Minibinder designs against a Faecalibacillus intestinalis flavodoxin family protein

The target is a flavodoxin family protein from Faecalibacillus intestinalis, possibly one domain of it.

Target sequence: METETIFIGNKALLDCLACRQCKKLKKCIINDEVNEFIEKAKKADAFVFGSPVYFAYPSARLLTFMDRAFYAYREAFMYKSATAVLSARRAGTTTSFDVINKYFTVASMLVISSTYWNHVYGG

Starting binder: QFLQFQQGFGGYYSQNALNFPPSVMKKADKEFKKALKKLLKELGVKDADKLSVSDMLLAAIEFVKVLFEAKAKEEGDDDDYKLITVIAQ

Here is the predicted structure of the unmutated complex.
């Protein structure tokens, strides 16, 4: 199995503008790291989306990234396997898992989990 | 239809959960613990409750990678199977 890890860094990341230009372009009109991910995603079989939980919810950066990628070219994800991994000190991992899973189910993906949700707690 | 597919995994979504053999689950747990030990050593921290939420996430991802490795082998495409992990920190 070949694995690639993409860290969503600290650079400014524009959210989805709902402009629908991607319907023709088959990519986002904002040409940044989201489009680079889409090209890699076309060649992948499975995805893991990981987020810390600071305020009972996934990182807004992750959701912004996923909004644009899944809206721009859903076909890169369809019928493929995916899961989320959440980490938190207190709570909010189940809500966060559900939020991320909505991207997978809208895109007709197979959600992978164990007999327990992919959560880890510290503290 | 989407709801049925979701219901195959975990609590609410676990109606048709994948059956990973005990050996795969033991390996996944071992890789998780190994990643935790490595992080504790690198950061000079005595126990896991002192790791940042982001560092714990890195260890948990190693657990999940083992599950996808097992899935790739079962599908017969282990050499060609490609996993992308996207991480917010």
């Amino acid at each position: 199995m070949e694995t690639e890890t993409i860290f969503i860094g600290n650079k400014a990341l524009l959210d989805c503008l709902a402009c629908r230009q991607c319907k023709k372009l088959k990519k986002c009109i904002i040409n940044d790291e989201v489009n680079e991910f889409i090209e890699k995603a076309k060649k992948a079989d499975a995805f893991v989306f990981g987020s810390p939980v600071y305020f009972a919810y996934p990182s807004a950066r992750l959701l912004t990234f996923m909004d644009r990628a899944f809206y721009a070219y859903r076909e890169a994800f369809m019928y493929k396997s995916a899961t989320a991994v959440l980490s938190a000190r207190r709570a909010g991992t189940t809500t966060s898992f559900d939020v991320i899973n909505k991207y997978f189910t809208v895109a007709s993906m197979l959600v992978i989990s164990s007999t327990y949700w992919n959560h880890v707690y510290g503290g | 239809q989407f709801l049925q597919f979701q219901q195959g995994f975990g609590g609410y979504y676990s109606q048709n959960a994948l059956n990973f053999p005990p050996s795969v689950m033991k390996k996944a747990d071992k890789e998780f613990k190994k990643a935790l030990k490595k992080l504790l050593k690198e950061l000079g921290v005595k126990d896991a409750d002192k790791l940042s939420v982001s560092d714990m996430l890195l260890a948990a991802i190693e657990f999940v990678k083992v599950l996808f490795e097992a899935k790739a082998k079962e599908e017969g495409d282990d050499d060609d199977y490609k996993l992308i992990t996207v991480i917010a920190q």

All structures and binding outcomes described here are computed predictions, not measurements.

With G10A/K82R/T85V, predicted affinity falls sharply against the starting design, the first reference. Binder Arg82 forms a salt bridge with target Glu2, which the lysine only rested against. Val85 keeps the threonine's backbone pairing with target Glu4 and Ile6, and position 10 stays unengaged. These local changes do not explain the drop, but the binder also shifts and loses backbone hydrogen bonds to target Ser87 and Arg89.

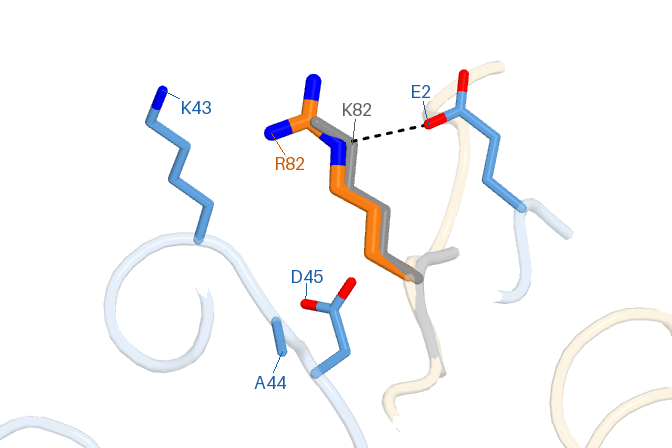
K82R, with the old side chain in gray, the new one in orange and target Glu2, Lys43, Ala44 and Asp45 in blue. In every panel, a dashed line is a polar contact in that particular model; a bond that most other predictions lack is treated as absent in the text.

F9W/E69H/D80P ranks lower than the reference. The binder's previously unengaged position 9 now reaches target Thr94, while His69 and Pro80 make much the same contacts as before. In the altered pose, binder Ile61 leaves target Val85 and binder Ser54 loses its hydrogen bond to target Tyr54, which may outweigh the gain.

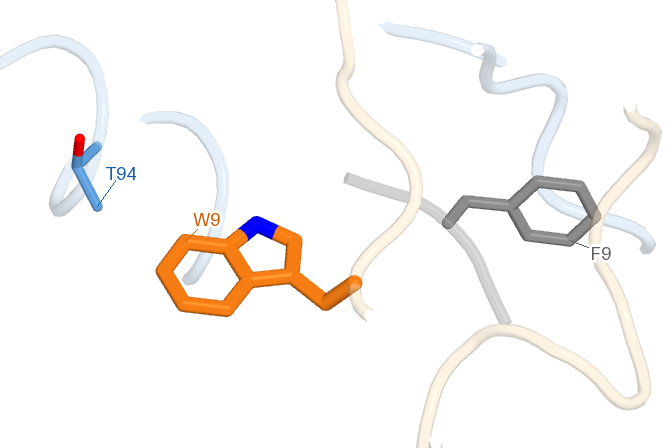
F9W near target Thr94, with the old binder overlaid on the new pose.

Computed binding goes down with F9Q/L51Q/V86L. On the binder's strand, Leu86 keeps the valine's hydrophobic partners and adds target Ile6 and Leu62. Gln9 finds no lasting partner, and loop position 51 loses its backbone hydrogen bond to target Arg89 as the pose moves. Wider contact at one site does not ensure a better design.

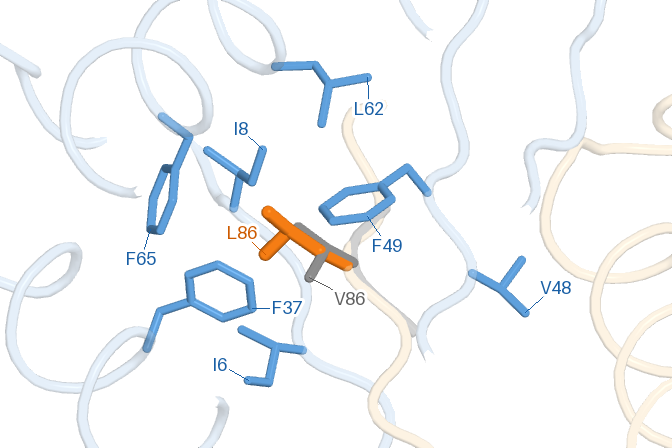
V86L among target Ile6, Ile8, Phe37, Phe49, Leu62 and Phe65.

F68K/L83I/V86P is expected to be a much weaker binder, and no reliable complex emerges. In the reference, binder Val86 pairs its backbone with target Val48 and Gly50. Proline lacks the amide hydrogen such pairing needs, and Lys68 brings charge to a helix position that lay against target Met1, Val48 and Ile112. Either could be responsible, as could the changed branching at binder strand position 83.

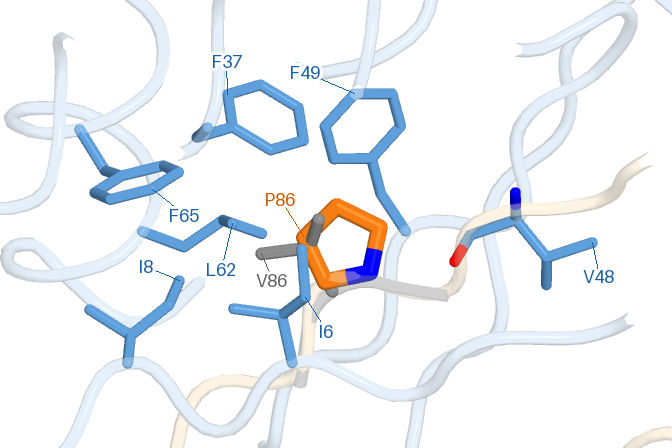
V86P with target Ile8, Phe37, Val48, Phe49 and Phe65.

M25N/F32L/I87F ranks far lower. Binder Phe87 retains the isoleucine's strand contacts and adds target Gly50. In the first helix, Asn25 only grazes target Trp117, and Leu32 gives up the phenylalanine's contact with target Val120. Hydrogen bonds to target Arg89 and Tyr54 also disappear, so the cost may be spread across the interface.

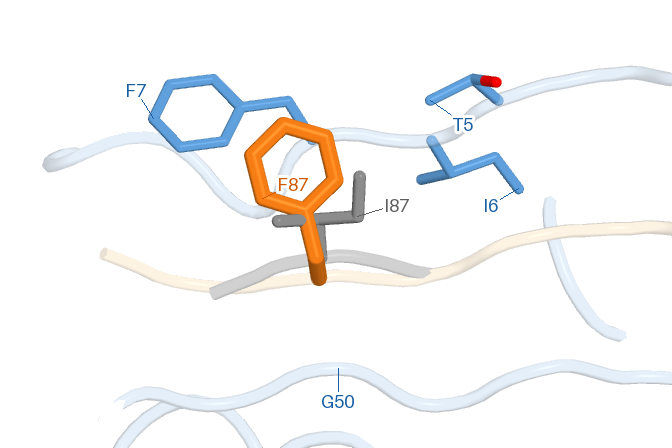
I87F beside target Thr5, Ile6, Phe7 and Gly50.

Predicted affinity falls steeply for F20M/F32Q/L51R. The binder moves, and its Gln32 trades target Val120 for Tyr116 and Trp117, hydrogen bonding to the tyrosine's backbone. Position 20 remains unengaged. Binder Arg51 loses the backbone bond to target Arg89. Charge repulsion is conceivable, but the neutral Gln51 design lost that bond too.

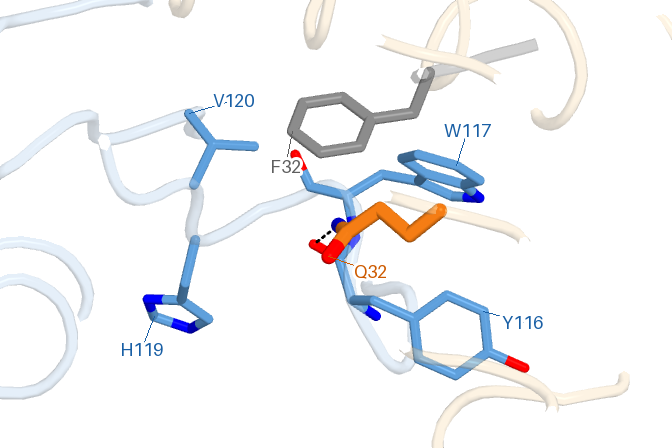
F32Q near target Tyr116, Trp117 and Val120, with the old binder overlaid on the new pose.

L57Q/L83Y/Q89W lowers computed binding. In the binder's second helix, Gln57 hydrogen bonds to target Ser51 and Ser87 but gives up the leucine's contacts with Val85 and Leu86. Binder Tyr83 keeps its backbone pairing yet leaves target Phe47 and Val48, and Trp89 exchanges a backbone bond to target Tyr54 for contact with Phe7. The new polar bonds may not repay the lost hydrophobic burial.

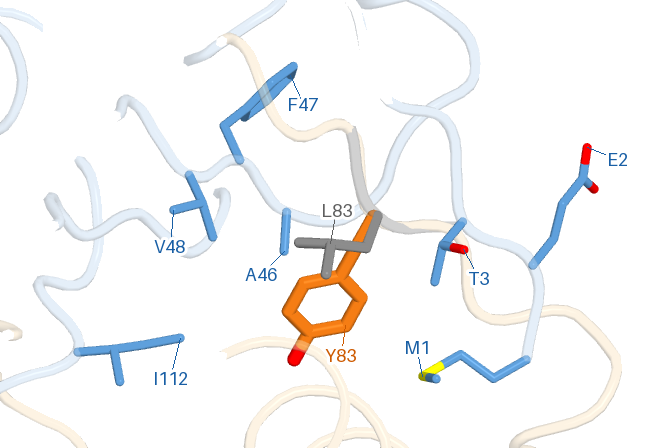
L83Y with target Met1, Thr3, Ala46, Phe47 and Val48.

Predicted affinity rises with Q4H/L18M/I87D, which becomes the reference. Binder Met18 settles against target Ser81, Leu110 and Ile112, where the leucine had no steady partner. Asp87 preserves the backbone pairing with target Ile6 and Ile8, and His4 stays unengaged. The pose also changes, bringing the binder's first helix onto target Ser114, Tyr116 and Trp117. This new surface plausibly helps, though no single mutation can be credited.

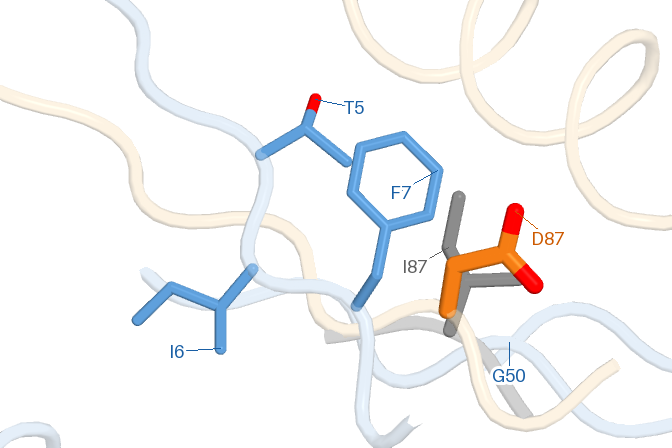
I87D beside target Thr5, Ile6, Phe7 and Gly50.

L57Q/L83Q/I84M ranks far below the new reference and yields no dependable pose. In the reference, binder Leu57 covers target Val48 and Val85, Leu83 meets Met1 and Phe47, and Ile84 meets Ile6 and Phe47. Putting polar amides at the first two sites while reshaping the third probably undermines this hydrophobic core.

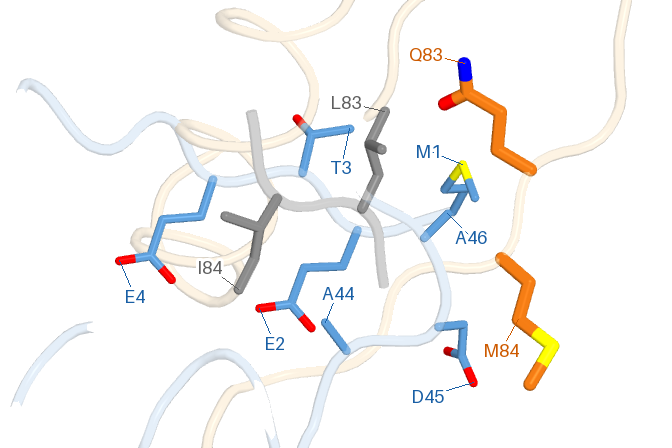
I84M and L83Q near target Met1, Thr3, Ala44 and Ala46, with the variant overlaid on the earlier pose.

Computed binding goes down a long way with D49A/L51W/F63H. Binder Phe63, in the second helix, lay against target Ile112, Ser114 and Trp117, whereas the smaller, more polar histidine holds none of them. Trp51 loses the backbone bond to target Ser87, and position 49 stays unengaged. The binder shifts and sheds several recently gained contacts.

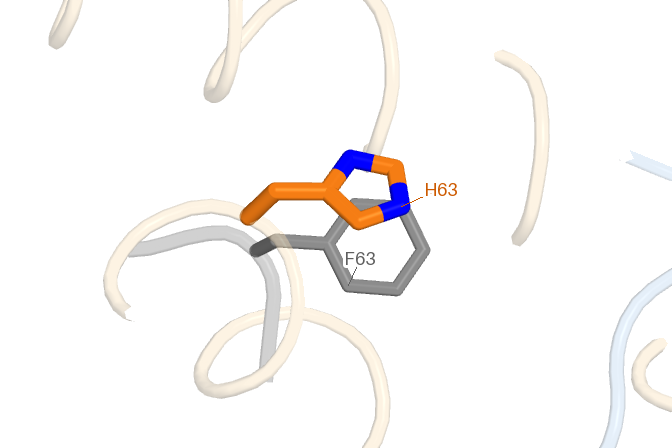
F63H, with the old binder overlaid on the new pose and no target residue close enough to draw.

F5L/Q7S/F63R is expected to be a weaker binder. Previously unengaged, binder positions 5 and 7 form backbone bonds with target His119 and Trp117, respectively, in a shifted pose. Arg63, however, only brushes target Tyr116, and binder Phe32 leaves target Trp117. Again the phenylalanine at 63 seems hard to replace.

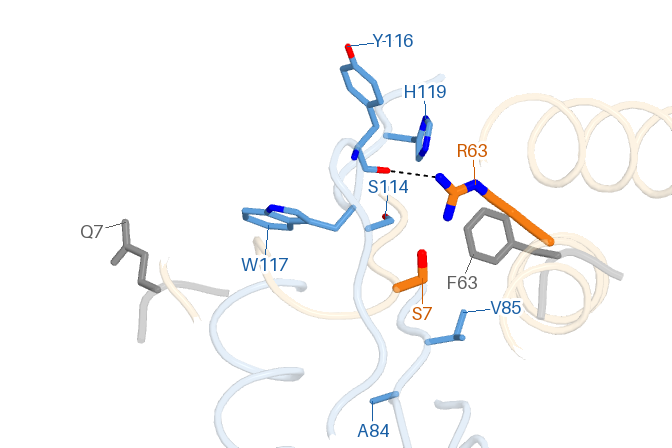
F63R and Q7S near target Ser114, Tyr116, Trp117 and His119, with the old binder overlaid on the new pose.

L3H/Y12H/M25N ranks higher and takes over as the reference. Binder His12 reaches target Asn118, where the tyrosine had no lasting contact, while His3 and Asn25 are unengaged. In the same loop as His12, Gln15 gains a backbone bond with target Val111 and Asn16 meets target Ile112, although Met18 loses some contacts. A better seated loop is a plausible explanation. M25N also appeared in a much lower-ranked design, so its own effect is unclear.

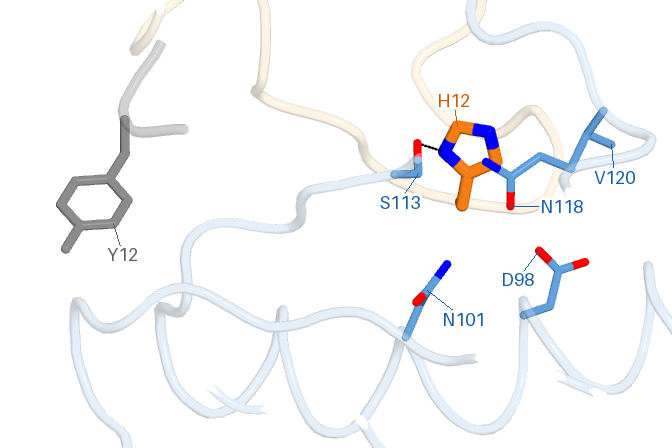
Y12H near target Asp98, Asn101 and Asn118, with the old binder overlaid on the new pose.

For K50E/K82R/T85V, predicted affinity falls. Binder Glu50 removes a like-charge encounter with target Arg89 but forms no steady contact of its own. Arg82 loses the lysine's salt bridge to target Glu4, and Val85, lacking a hydroxyl, loses the threonine's hydrogen bond to target Thr5. The strand stays paired, so these side-chain losses may matter.

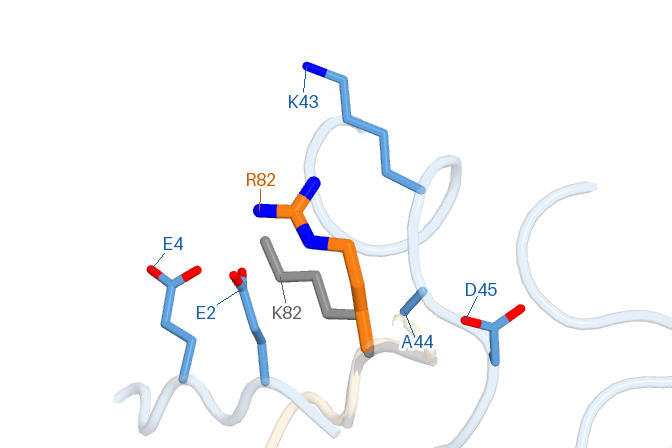
K82R with target Glu2, Glu4, Lys43, Ala44 and Asp45.

F9Q/V53L/K82R also ranks lower. Binder Arg82 moves its salt bridge from target Glu4 to Glu2, Leu53 trades target Pro52 for Val85 and Ser87, and Gln9 stays unengaged. Binder Tyr13 and Gln15 both let go of target Val111. Every design with K82R ranks below its reference, with or without a salt bridge, though the mutation is never tested alone.

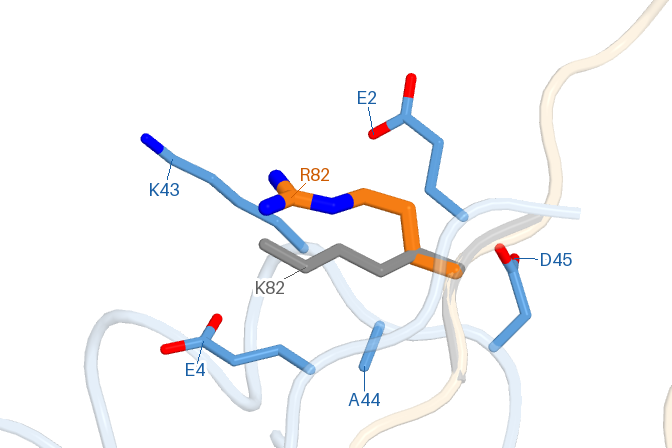
K82R near target Glu2, Glu4 and Asp45.

Q7F/N25M/L83A sends computed binding sharply down. Binder Phe7 and Met25 gain contacts with target Val85 and Ser114, respectively. Ala83 keeps its backbone pairing but no longer reaches target Thr3 or Phe47, and the binder's loop leaves target Val111 as the pose changes. The short side chain probably underfills the leucine's site.

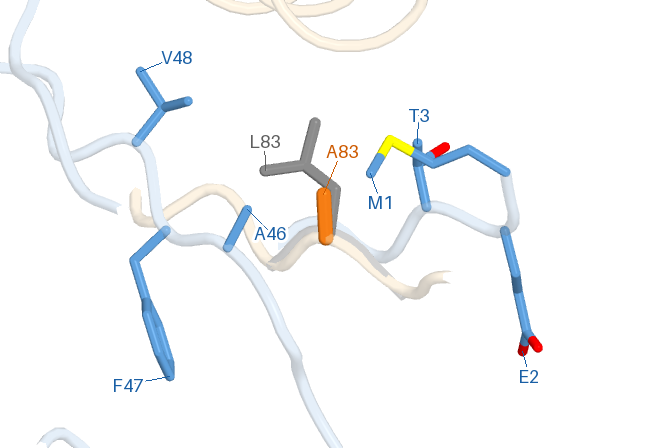
L83A with target Met1, Thr3, Ala46 and Phe47.

Q15E/F63L/Y81I is expected to be a far weaker binder. Binder Glu15 loses the glutamine's hold on target Leu110 and Val111. Leu63 touches target Trp117 in place of Ile112 through Ser114, and Ile81 keeps target Met1 and Glu2 but loses Asp45. With the pose shifted too, all three mutations are suspects.

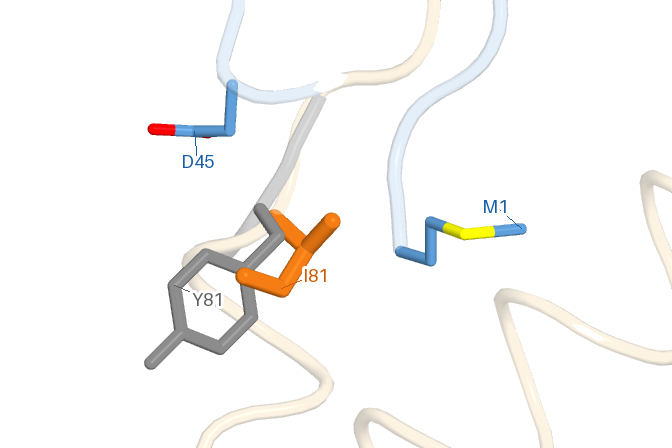
Y81I beside target Met1 and Asp45.

Predicted affinity falls heavily with G11W/K30Y/T85H. Binder His85 preserves the threonine's contacts, including a hydrogen bond to target Thr5, and position 30 remains unengaged. Trp11 loses the glycine's backbone bond to target Asp98, and the neighboring loop residues leave target Leu110 and Val111. The loop may depend on glycine's conformational freedom.

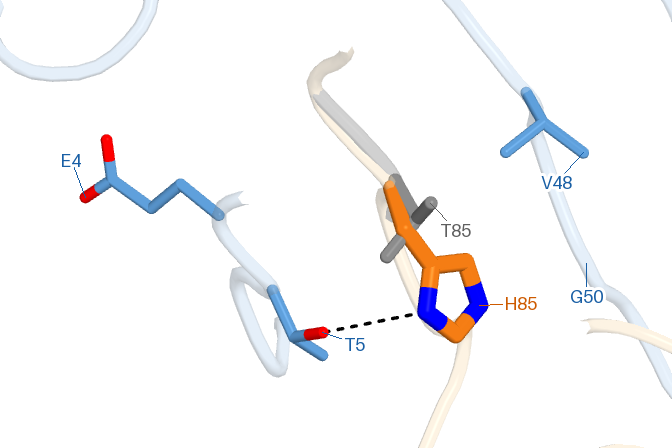
T85H with target Glu4, Thr5, Val48 and Gly50.

G11S/L36P/V64E ranks lower than the reference. In a shifted pose, binder Glu64 leaves target Met1 for Val48, Thr83 and Val85 and hydrogen bonds to Ser114. Position 36, previously unengaged, meets target Tyr116, Trp117 and Val120, though proline may strain its helix. Even the small Ser11 loses the bond to target Asp98, and the loop again leaves Val111, consistent with a need for glycine.

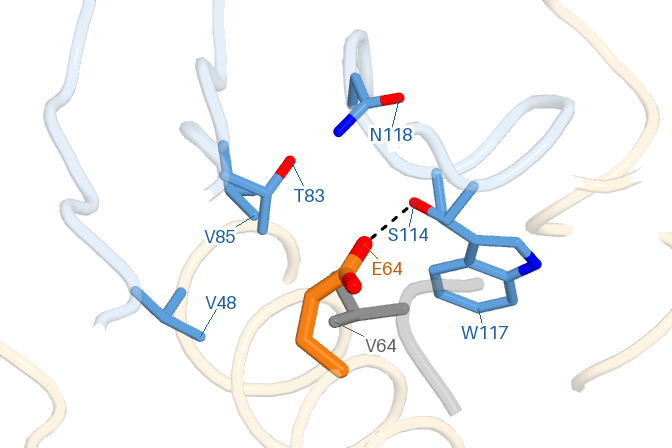
V64E near target Val48, Thr83, Val85 and Ser114, with the old binder overlaid on the new pose.

The best design carries L3H/Q4H/Y12H/L18M/M25N/I87D. It ranks above the start, and its interface is predicted with confidence.

Final binder: QFHHFQQGFGGHYSQNAMNFPPSVNKKADKEFKKALKKLLKELGVKDADKLSVSDMLLAAIEFVKVLFEAKAKEEGDDDDYKLITVDAQ

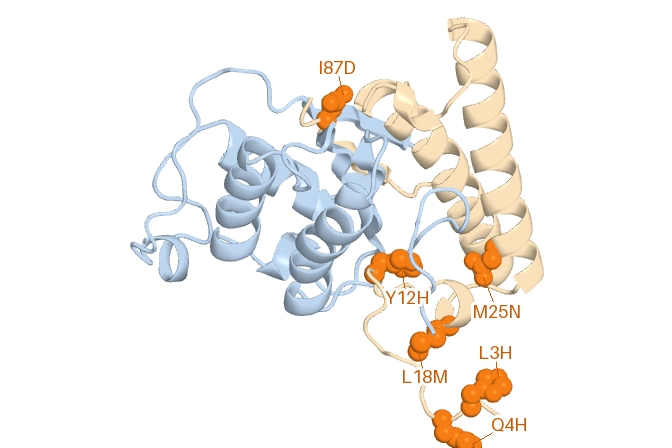
The whole final complex, with the target in pale blue, the binder in pale orange and side chains that differ from the start as orange spheres.

The predictions favor a binder whose residues 81 to 88 pair, backbone to backbone, with target Glu2 to Ile8 on one side and Asp45 to Gly50 on the other. Along this strand they favor hydrophobic Leu83, Ile84 and Val86, with Lys82 near target Glu4 and Thr85 near target Thr5. Binder position 87 tolerates aspartate.

Beyond the strand, the favored design places Leu57 against target Val48 and Val85, and aromatic rings at 32, 63 and 68 against the target's Tyr116, Ile112 and Met1 regions, respectively. Its Gly11 bonds to target Asp98, in a loop that also lies along target Leu110 to Ser113.

The predictions argue against proline within the strand, polar or undersized replacements at binder positions 57, 63 and 83, and giving up Gly11 or Leu51. They also caution against new contacts that come at the expense of established ones. Because mutations always come in groups, each of these preferences is an inference.